Engineer: The binder, an antibody Fv, covers a helical surface of an HPt domain-containing protein, where acidic side chains lie beside nonpolar and aromatic ones.

The target is: MRTFDLIRDAVLPEFRERVADYLVEYEQVLGDSSADPQSLRIAAYQLRGYLRGLNTTRVLGMADWEELDRRVLETWLTRTPVKHSNNPQYQGAGSAPLLAAR

The starting design is: VH: QVQLVQSGAEVKKPGSSVKVSCKASGGSFDNSAINWVRQAPGQGLEWMGGINLIFNLRNYAQKFQGRVTITADKSTSTAYMELSSLRSEDTAVYYCARRSLWFGFRIYGMEVWGQGTTVTVSS VL: QSVLTQPPSASGTPGQRVTISCSGSSSKDRPPRVNWYQQLPGTAPKLLIYDHDQRASGVPDRFSGSKSGTSASLAISGLQSEDEADYYCAARDYSRRALVFGGGIKLTVL

Backbone model:
């Protein structure tokens, strides 16, 4: 998945294996079209928190962090609602449920 | 304080299935990955698969894909491993082991191991 | 099969330092980030080292982990008779979403 490839390439070389290992389950759940909406939401927000932690420790640079955080938000958290899931907690009132539920 | 207690030894015939249980106590089950590792007599450790209980994700070693099923019941804090189409070379001690899924950079190995379950496959 | 290679055995005498190696064969050009497990005869494995150099809770300082080149190492200083065991390295193969163990190394204390 493009976003995860970008993360792995953007972190400091000495951290790439640790970061790749951390990302395995996130890439698996966020790339699974059959994952339940709650698991997708949890994984996306945890990934955003992890990316911010990588940035505050300078493992991930500011420009890369800004671009990657935007990609996560746009890919999994601000999508137009689709009719694949009938779970109202993942559908926002006039916006994506994940954003409205904050 | 965290413990993993496995089900008792089993003797099975070739072609049958075995289901081993792994009950956790003394700690959070839901924030864990439960892994299954086997060891044939006189051999090394071999990872079979695992389950991430936060995301309910299952992964299996390629060698066991199609024969192994890993499940969990959070209400009883119990993980299960079922191995089907048993052969004599499946005779081994089967371990469950827990990896903590705490937030942050910390990456733990398998910190807690069950006592092992001996499965013997013979005709 | 296994992407982690360990020698089959090693030996040392009490009080000496012994180093046990673990090398990857199909990883990137970085050394593998490994965990180390000790297995005493007739017992379940025990975590010694995680994240290549972090000691697990209760593990004595004489156990240390490191990595260099394409390999990882476990060093045991002040060798004791109770250190006689099998030692396994393990690493994640993230492309296969799998955990891989090395073949194990039997350490004998003479």
């Amino acid at each position: 998945m493009r976003t995860f490839d970008l993360i792995r390439d953007a972190v400091l070389p000495e951290f790439r294996e640790r970061v790749a290992d951390y990302l395995v389950e996130y890439e698996q759940v966020l790339g699974d079209s059959s994952a339940d909406p709650q698991s997708l939401r949890i994984a996306a927000y945890q990934l955003r928190g992890y990316l911010r932690g990588l940035n505050t420790t300078r493992v991930l640079g500011m420009a890369d962090w800004e671009e990657l955080d935007r990609r996560v938000l746009e890919t999994w958290l601000t999508r137009t609602p689709v009719k694949h899931s009938n779970n109202p907690q993942y559908q926002g009132a006039g916006s994506a449920p994940l954003l409205a539920a904050r | 304080q965290v413990q993993l207690v496995q089900s008792g030894a089993e003797v099975k015939k070739p072609g049958s299935s075995v289901k081993v249980s792994c009950k956790a106590s003394g700690g959070s089950f839901d924030n864990s990955a439960i892994n299954w590792v086997r060891q044939a007599p006189g051999q090394g450790l071999e990872w079979m698969g695992g389950i991430n209980l936060i995301f309910n994700l299952r992964n299996y070693a390629q060698k066991f894909q199609g024969r192994v099923t890993i499940t969990a019941d959070k209400s009883t804090s119990t993980a299960y491993m079922e191995l089907s189409s048993l052969r004599s070379e499946d005779t081994a001690v089967y371990y469950c082991a827990r990896r903590s899924l705490w937030f942050g950079f910390r990456i733990y190995g398998m910190e807690v191991w069950g006592q092992g379950t001996t499965v013997t496959v013979s005709s | 099969q296994s992407v982690l290679t360990q020698p089959p055995s090693a030996s040392g005498t009490p009080g000496q330092r012994v180093t046990i190696s673990c090398s990857g064969s199909s990883s990137k050009d970085r050394p593998p980030r490994v965990n180390w497990y000790q297995q005493l005869p007739g017992t379940a494995p025990k975590l010694l080292i995680y994240d290549h150099d972090q000691r697990a809770s209760g593990v004595p300082d004489r156990f240390s982990g490191s990595k260099s080149g394409t390999s990882a190492s476990l060093a045991i200083s002040g060798l004791q008779s109770e250190d006689e065991a099998d030692y396994y390295c393990a690493a994640r193969d993230y492309s296969r979403r799998a955990l891989v163990f090395g073949g194990g190394i039997k350490l004998t204390v003479l």

How do they meet?

Analyst: All structures and outcomes here are computed, and none has been tested experimentally. Numbering is sequential along each chain. The heavy-chain loop CDR-H2 lies against target E25, Y26, Q28 and V29, while CDR-H3 and the light-chain loops cover the neighboring stretch around target E17, R18, D21 and V24.

Engineer: What does heavy-chain F55L do in CDR-H2?

Analyst: This candidate is predicted to bind more tightly and becomes the working design. Phenylalanine rests against target E25, Y26, V29, I42 and A43. Leucine keeps all but I42, and heavy-chain N52 gains a hydrogen bond to target E25. A smaller nonpolar side chain may let the loop settle better.

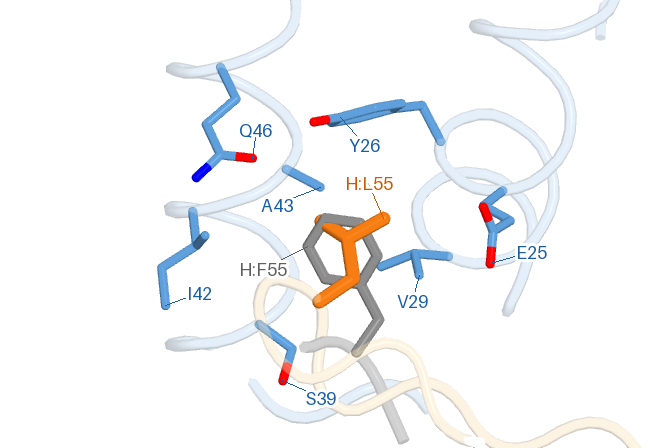
Heavy-chain F55L, with the old side chain gray, the new one orange, and target residues including Y26, V29 and A43 blue. Dashes in these pictures mark polar contacts in a single prediction; the discussion ignores those that don't recur across predictions.

Engineer: And light-chain Y94I, in CDR-L3?

Analyst: It is predicted to be neutral, so tyrosine stays. Isoleucine still touches target V24 but gives up tyrosine's hydrogen bond and packing with target D21, which suggests those are dispensable here.

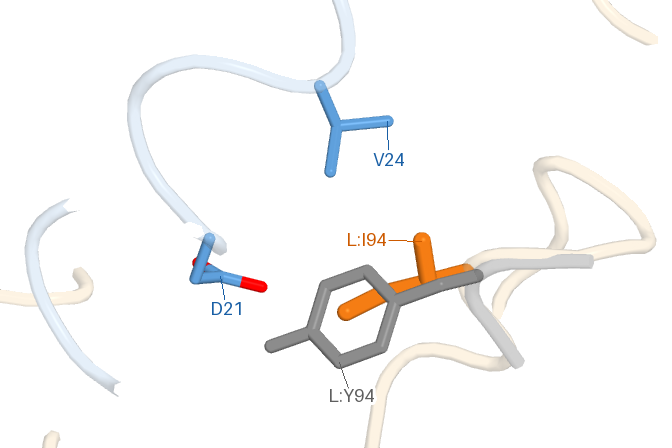
Light-chain Y94I beside target D21 and V24.

Engineer: What about heavy-chain F103Y, in CDR-H3?

Analyst: Predicted binding hardly changes, and the replacement is not kept. Phenylalanine only grazes target Y22, and tyrosine finds no lasting partner. Heavy-chain F105 also leaves target L54, at no apparent cost.

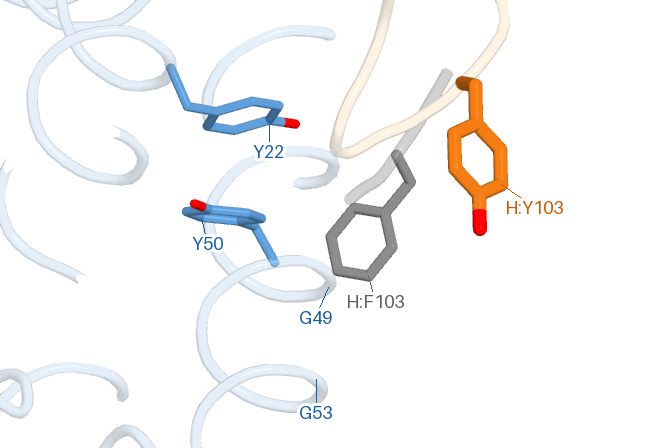
Heavy-chain F103Y with target Y22, G49, Y50 and G53.

Engineer: How does heavy-chain G104P fare, one position along?

Analyst: It is predicted to boost binding and is carried forward. Glycine brushes target Y22 and Y50, whereas proline has no consistent contact. Heavy-chain Y108 takes over from heavy-chain I107 against target D21, heavy-chain F105 leaves target L54, and heavy-chain R106 moves away from the similarly charged target R18. Proline restricts the backbone, so it may favor a loop shape with less repulsion.

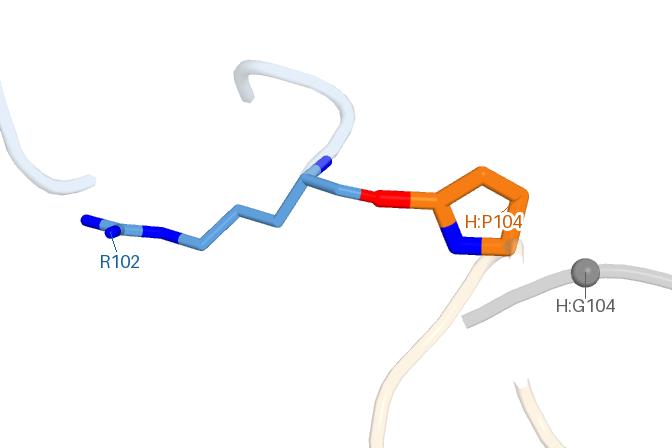
Heavy-chain G104P with target R102.

Engineer: What happens with heavy-chain L55T?

Analyst: The candidate is predicted to bind far more weakly, so leucine stays. Leucine sits against target E25, Y26, V29 and A43, with a backbone hydrogen bond to target S39. With threonine, the complex cannot be placed reliably. A short, polar side chain plausibly covers this largely nonpolar patch poorly.

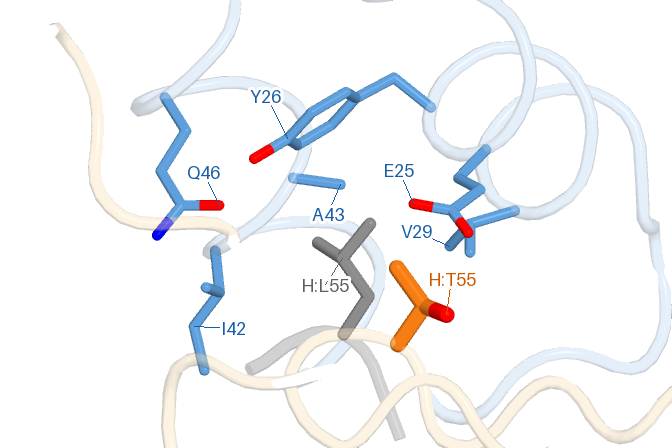
Heavy-chain L55T with target E25, Y26, V29 and A43.

Engineer: And heavy-chain N59Y, in the same loop?

Analyst: That is computed to be strongly unfavorable and is dropped. Asparagine hydrogen-bonds to target Q28, while the tyrosine candidate has no trustworthy pose from which to read contacts. The ring may be too large for a site suited to a small amide.

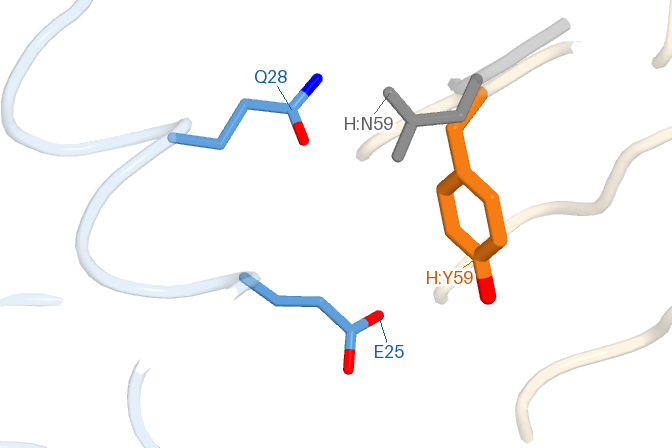
Heavy-chain N59Y with target E25 and Q28.

Engineer: What if heavy-chain L55M comes together with light-chain Y94E?

Analyst: The pair underperforms in silico, and neither is kept. Methionine retains target Y26, V29 and A43 but loses E25 and S39. Glutamate loses tyrosine's contacts with target D21 and V24, perhaps repelled by the acidic surface. Light-chain R96 gains salt bridges to target E17 and D21, while light-chain R33 and K67 lose theirs to E17. The decline cannot be assigned to either replacement alone.

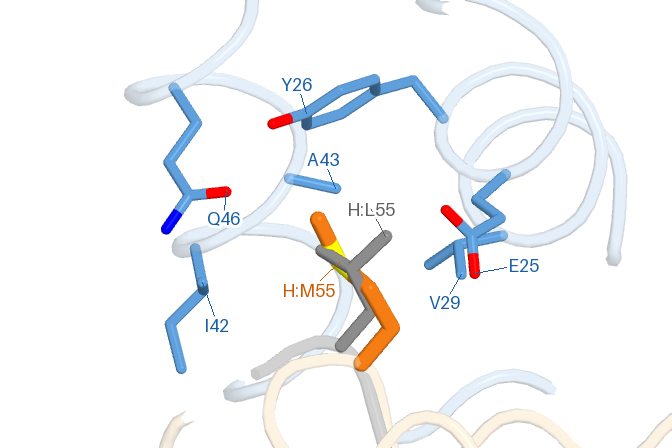
Heavy-chain L55M with target E25, Y26, V29 and A43.

Engineer: What does light-chain K28N do in CDR-L1?

Analyst: It is predicted to be neutral, and lysine remains. Neither side chain engages the target. Light-chain P31 gains contact with target E17, while light-chain R30 approaches the positive target R8, changes that may offset each other.

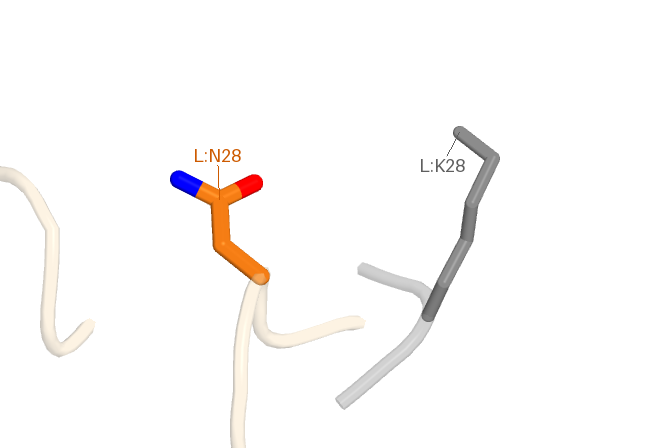
Light-chain K28N, with the old binder superimposed on the new pose and no target residue near enough to draw.

Engineer: How about light-chain Y94F?

Analyst: It performs about equally in silico, so the working design stands. Removing the hydroxyl ends the hydrogen bond to target D21, and the ring no longer rests steadily on D21 or target V24. Again, those contacts seem to add little.

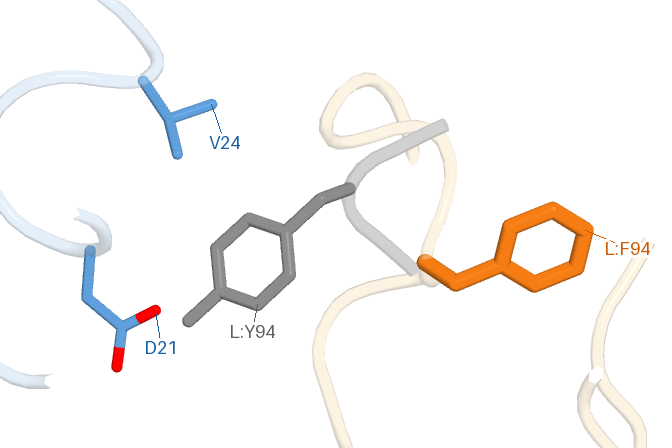
Light-chain Y94F with target D21 and V24.

Engineer: And light-chain P31G, in CDR-L1?

Analyst: Predicted binding is much the same, and proline stays. Both residues merely skim target E17, so the extra backbone freedom appears to matter little at this edge.

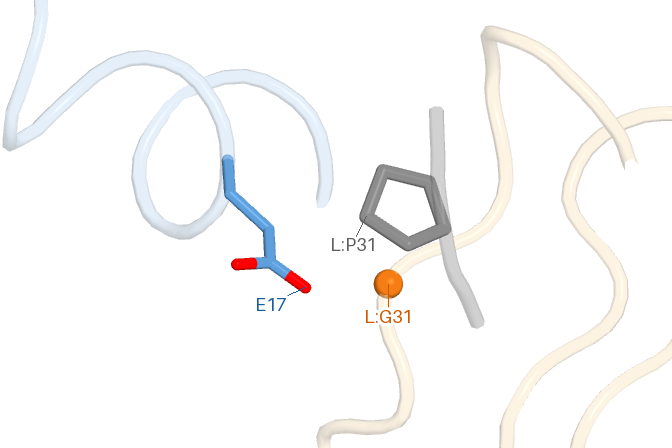
Light-chain P31G near target E17.

Engineer: What comes of heavy-chain Y108S in CDR-H3 together with light-chain R33L in CDR-L1?

Analyst: This candidate is predicted to bind far more tightly, and both replacements enter the working design. Light-chain R33 forms a salt bridge with target E17 but also lies against the positive target R18. Leucine instead fits against target E17 and D21. Heavy-chain Y108 leans on D21, whereas serine scarcely reaches it, and heavy-chain R99 switches its salt bridge from target E25 to D21.

Elsewhere, light-chain R30 meets target R8, while hydrogen bonds from heavy-chain L55 to target S39 and light-chain Y94 to the D21 side chain disappear. Less repulsion and more room around D21 could explain the gain, though neither replacement can take the credit alone.

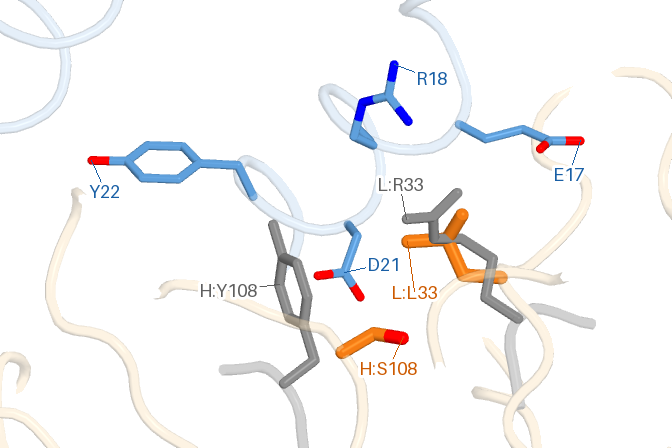
Light-chain R33L and heavy-chain Y108S with target E17, R18, D21 and Y22.

Engineer: How does light-chain Y94R compare with that?

Analyst: It is predicted to diminish binding and is set aside. Tyrosine now lies against target A20, D21 and V24 and hydrogen-bonds to the D21 backbone. Arginine holds none of these. Heavy-chain R99 and light-chain R92 gain salt bridges to target E25, but heavy-chain N52 loses its hold there. Positive charge alone seems insufficient, even near an acidic surface.

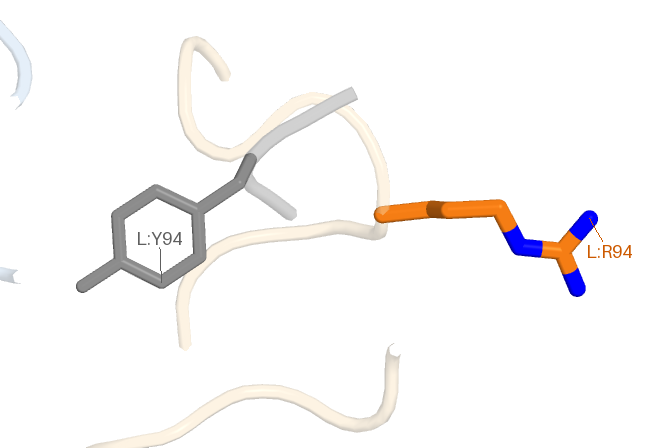
Light-chain Y94R, with the old binder overlaid on the new pose and no target residue close enough to show.

Engineer: What about light-chain R97Y, also in CDR-L3?

Analyst: The computed effect is neutral, so arginine stays. It touches target Q28, and tyrosine adds target V24, while light-chain R30 slips off target A20. The ring's broader contact brings no evident advantage.

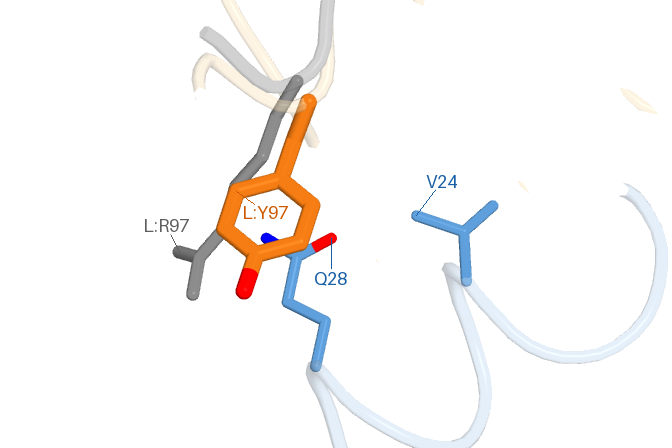
Light-chain R97Y beside target V24 and Q28.

Engineer: And light-chain R30T, in CDR-L1?

Analyst: It too is predicted to be neutral and is not adopted. Arginine touches target R8 and A20 and forms a salt bridge with target E27. Threonine lies against target R16, E17 and A20. Losing the attraction to E27 may be balanced by escaping repulsion from R8.

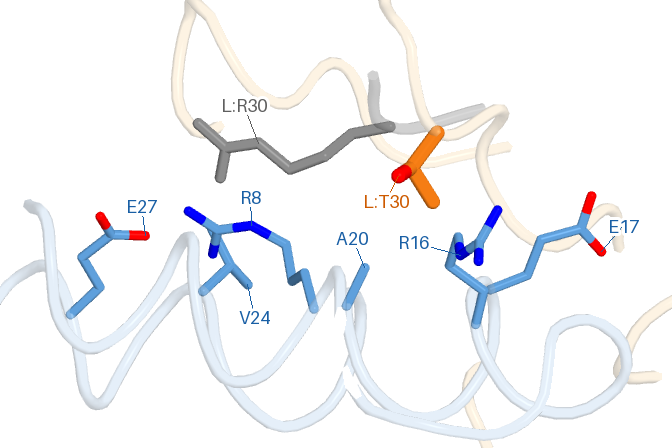
Light-chain R30T with target R8, R16, E17, A20 and E27.

Engineer: What does light-chain L33D do?

Analyst: It is predicted to be strongly deleterious, so leucine is retained. Leucine's packing against target E17 and D21 gives way to a negative charge near D21. Heavy-chain R99 loses its salt bridge to D21, and light-chain H52 its hydrogen bond to E17. Repulsion between acids is the likely cause.

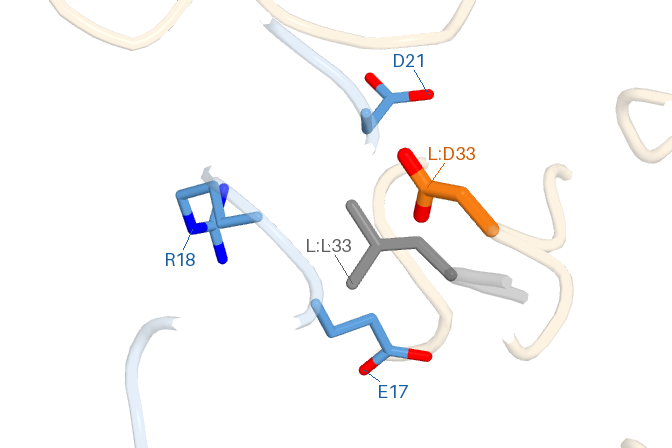
Light-chain L33D with target E17, R18 and D21.

Engineer: How does heavy-chain R99W fare in CDR-H3?

Analyst: It underperforms by a wide margin in silico, and arginine stays. The salt bridge to target D21 vanishes, and tryptophan makes no stable contact. Heavy-chain R106 pairs with D21 instead, while light-chain R30 loses target A20 and E27. This suggests that the placement of the positive charge matters.

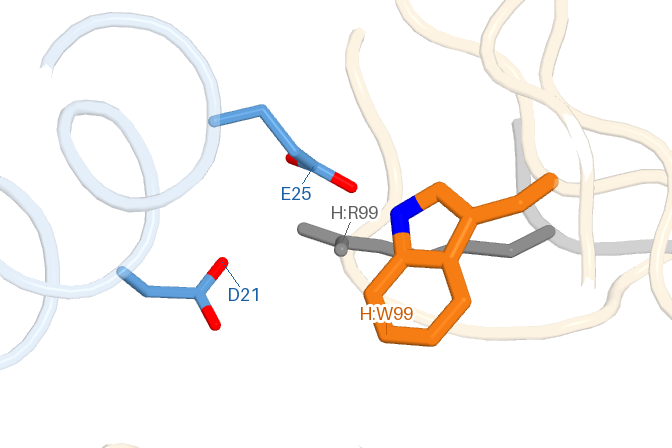
Heavy-chain R99W with target D21 and E25.

Engineer: And heavy-chain S108F?

Analyst: The replacement is computed to be unfavorable and is not kept. Phenylalanine presses on target D21, which serine only brushes, and heavy-chain R99 shifts from D21 back to target E25. Tyrosine at this position accompanies the same pairing, so a ring here may crowd the arginine away from D21.

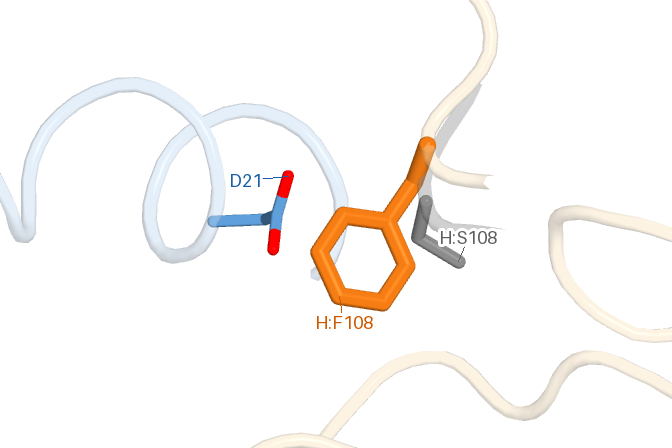
Heavy-chain S108F beside target D21.

Engineer: What about heavy-chain L55F, which restores the starting residue?

Analyst: It is predicted to bind far more weakly, so leucine remains. Phenylalanine regains target I42 and keeps Y26, V29 and A43, but loses E25. Heavy-chain N52 loses its hydrogen bond to E25, which pairs with heavy-chain R99 and light-chain R92 instead. This mirrors the earlier exchange and supports the idea that leucine seats the loop better.

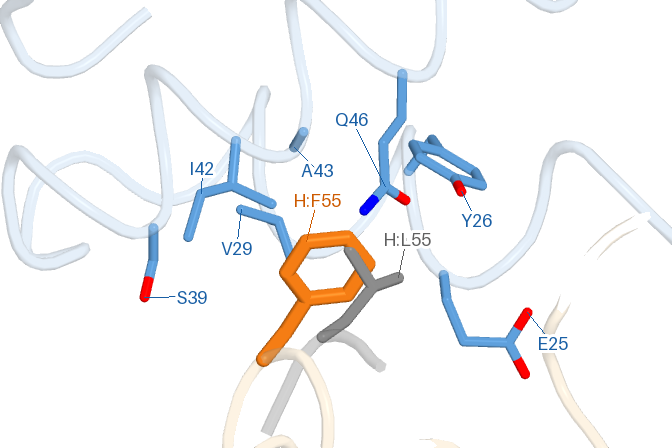
Heavy-chain L55F with target E25, Y26, V29, I42 and A43.

Engineer: Which design comes out best overall?

Analyst: The one carrying heavy-chain F55L, G104P and Y108S with light-chain R33L. It is predicted to bind far more tightly than the start, and its interface is modelled with confidence.

Its sequence is: VH: QVQLVQSGAEVKKPGSSVKVSCKASGGSFDNSAINWVRQAPGQGLEWMGGINLILNLRNYAQKFQGRVTITADKSTSTAYMELSSLRSEDTAVYYCARRSLWFPFRISGMEVWGQGTTVTVSS VL: QSVLTQPPSASGTPGQRVTISCSGSSSKDRPPLVNWYQQLPGTAPKLLIYDHDQRASGVPDRFSGSKSGTSASLAISGLQSEDEADYYCAARDYSRRALVFGGGIKLTVL

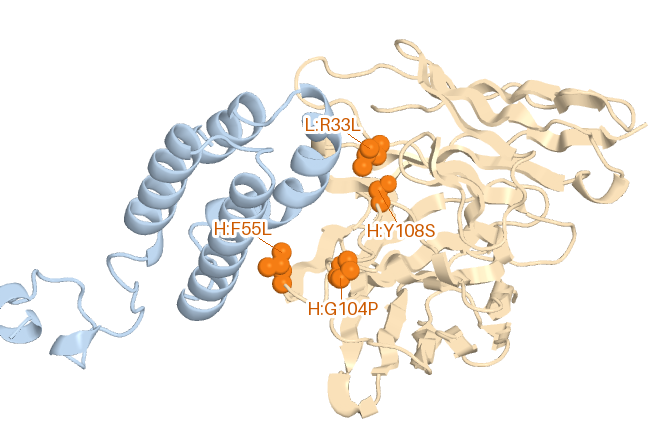
The whole final complex, with the target pale blue, the binder pale orange, and side chains that differ from the start as orange spheres.

Engineer: So what does this target want from a binder?

Analyst: At the patch around target Y26, V29 and A43, the predictions favor a medium-sized nonpolar side chain, with leucine at heavy-chain 55 preferred to phenylalanine or threonine. Beside it, the small amides of heavy-chain N52 and N59 supply hydrogen bonds to target E25 and Q28.

Around target E17 and D21, they favor arginine at heavy-chain 99 paired with D21, a small residue at heavy-chain 108 and uncharged leucine at light-chain 33. Light-chain R92 and K67 add salt bridges, though no candidate varies them. Proline is favored at heavy-chain 104, probably for loop shape. Light-chain 28, 30, 31 and 97 and heavy-chain 103 tolerate the replacements tried, and light-chain 94 accepts nonpolar alternatives to tyrosine.

The predictions argue against an acid at light-chain 33, arginine and possibly glutamate at light-chain 94, and aromatic bulk at heavy-chain 55, 59, 99 or 108.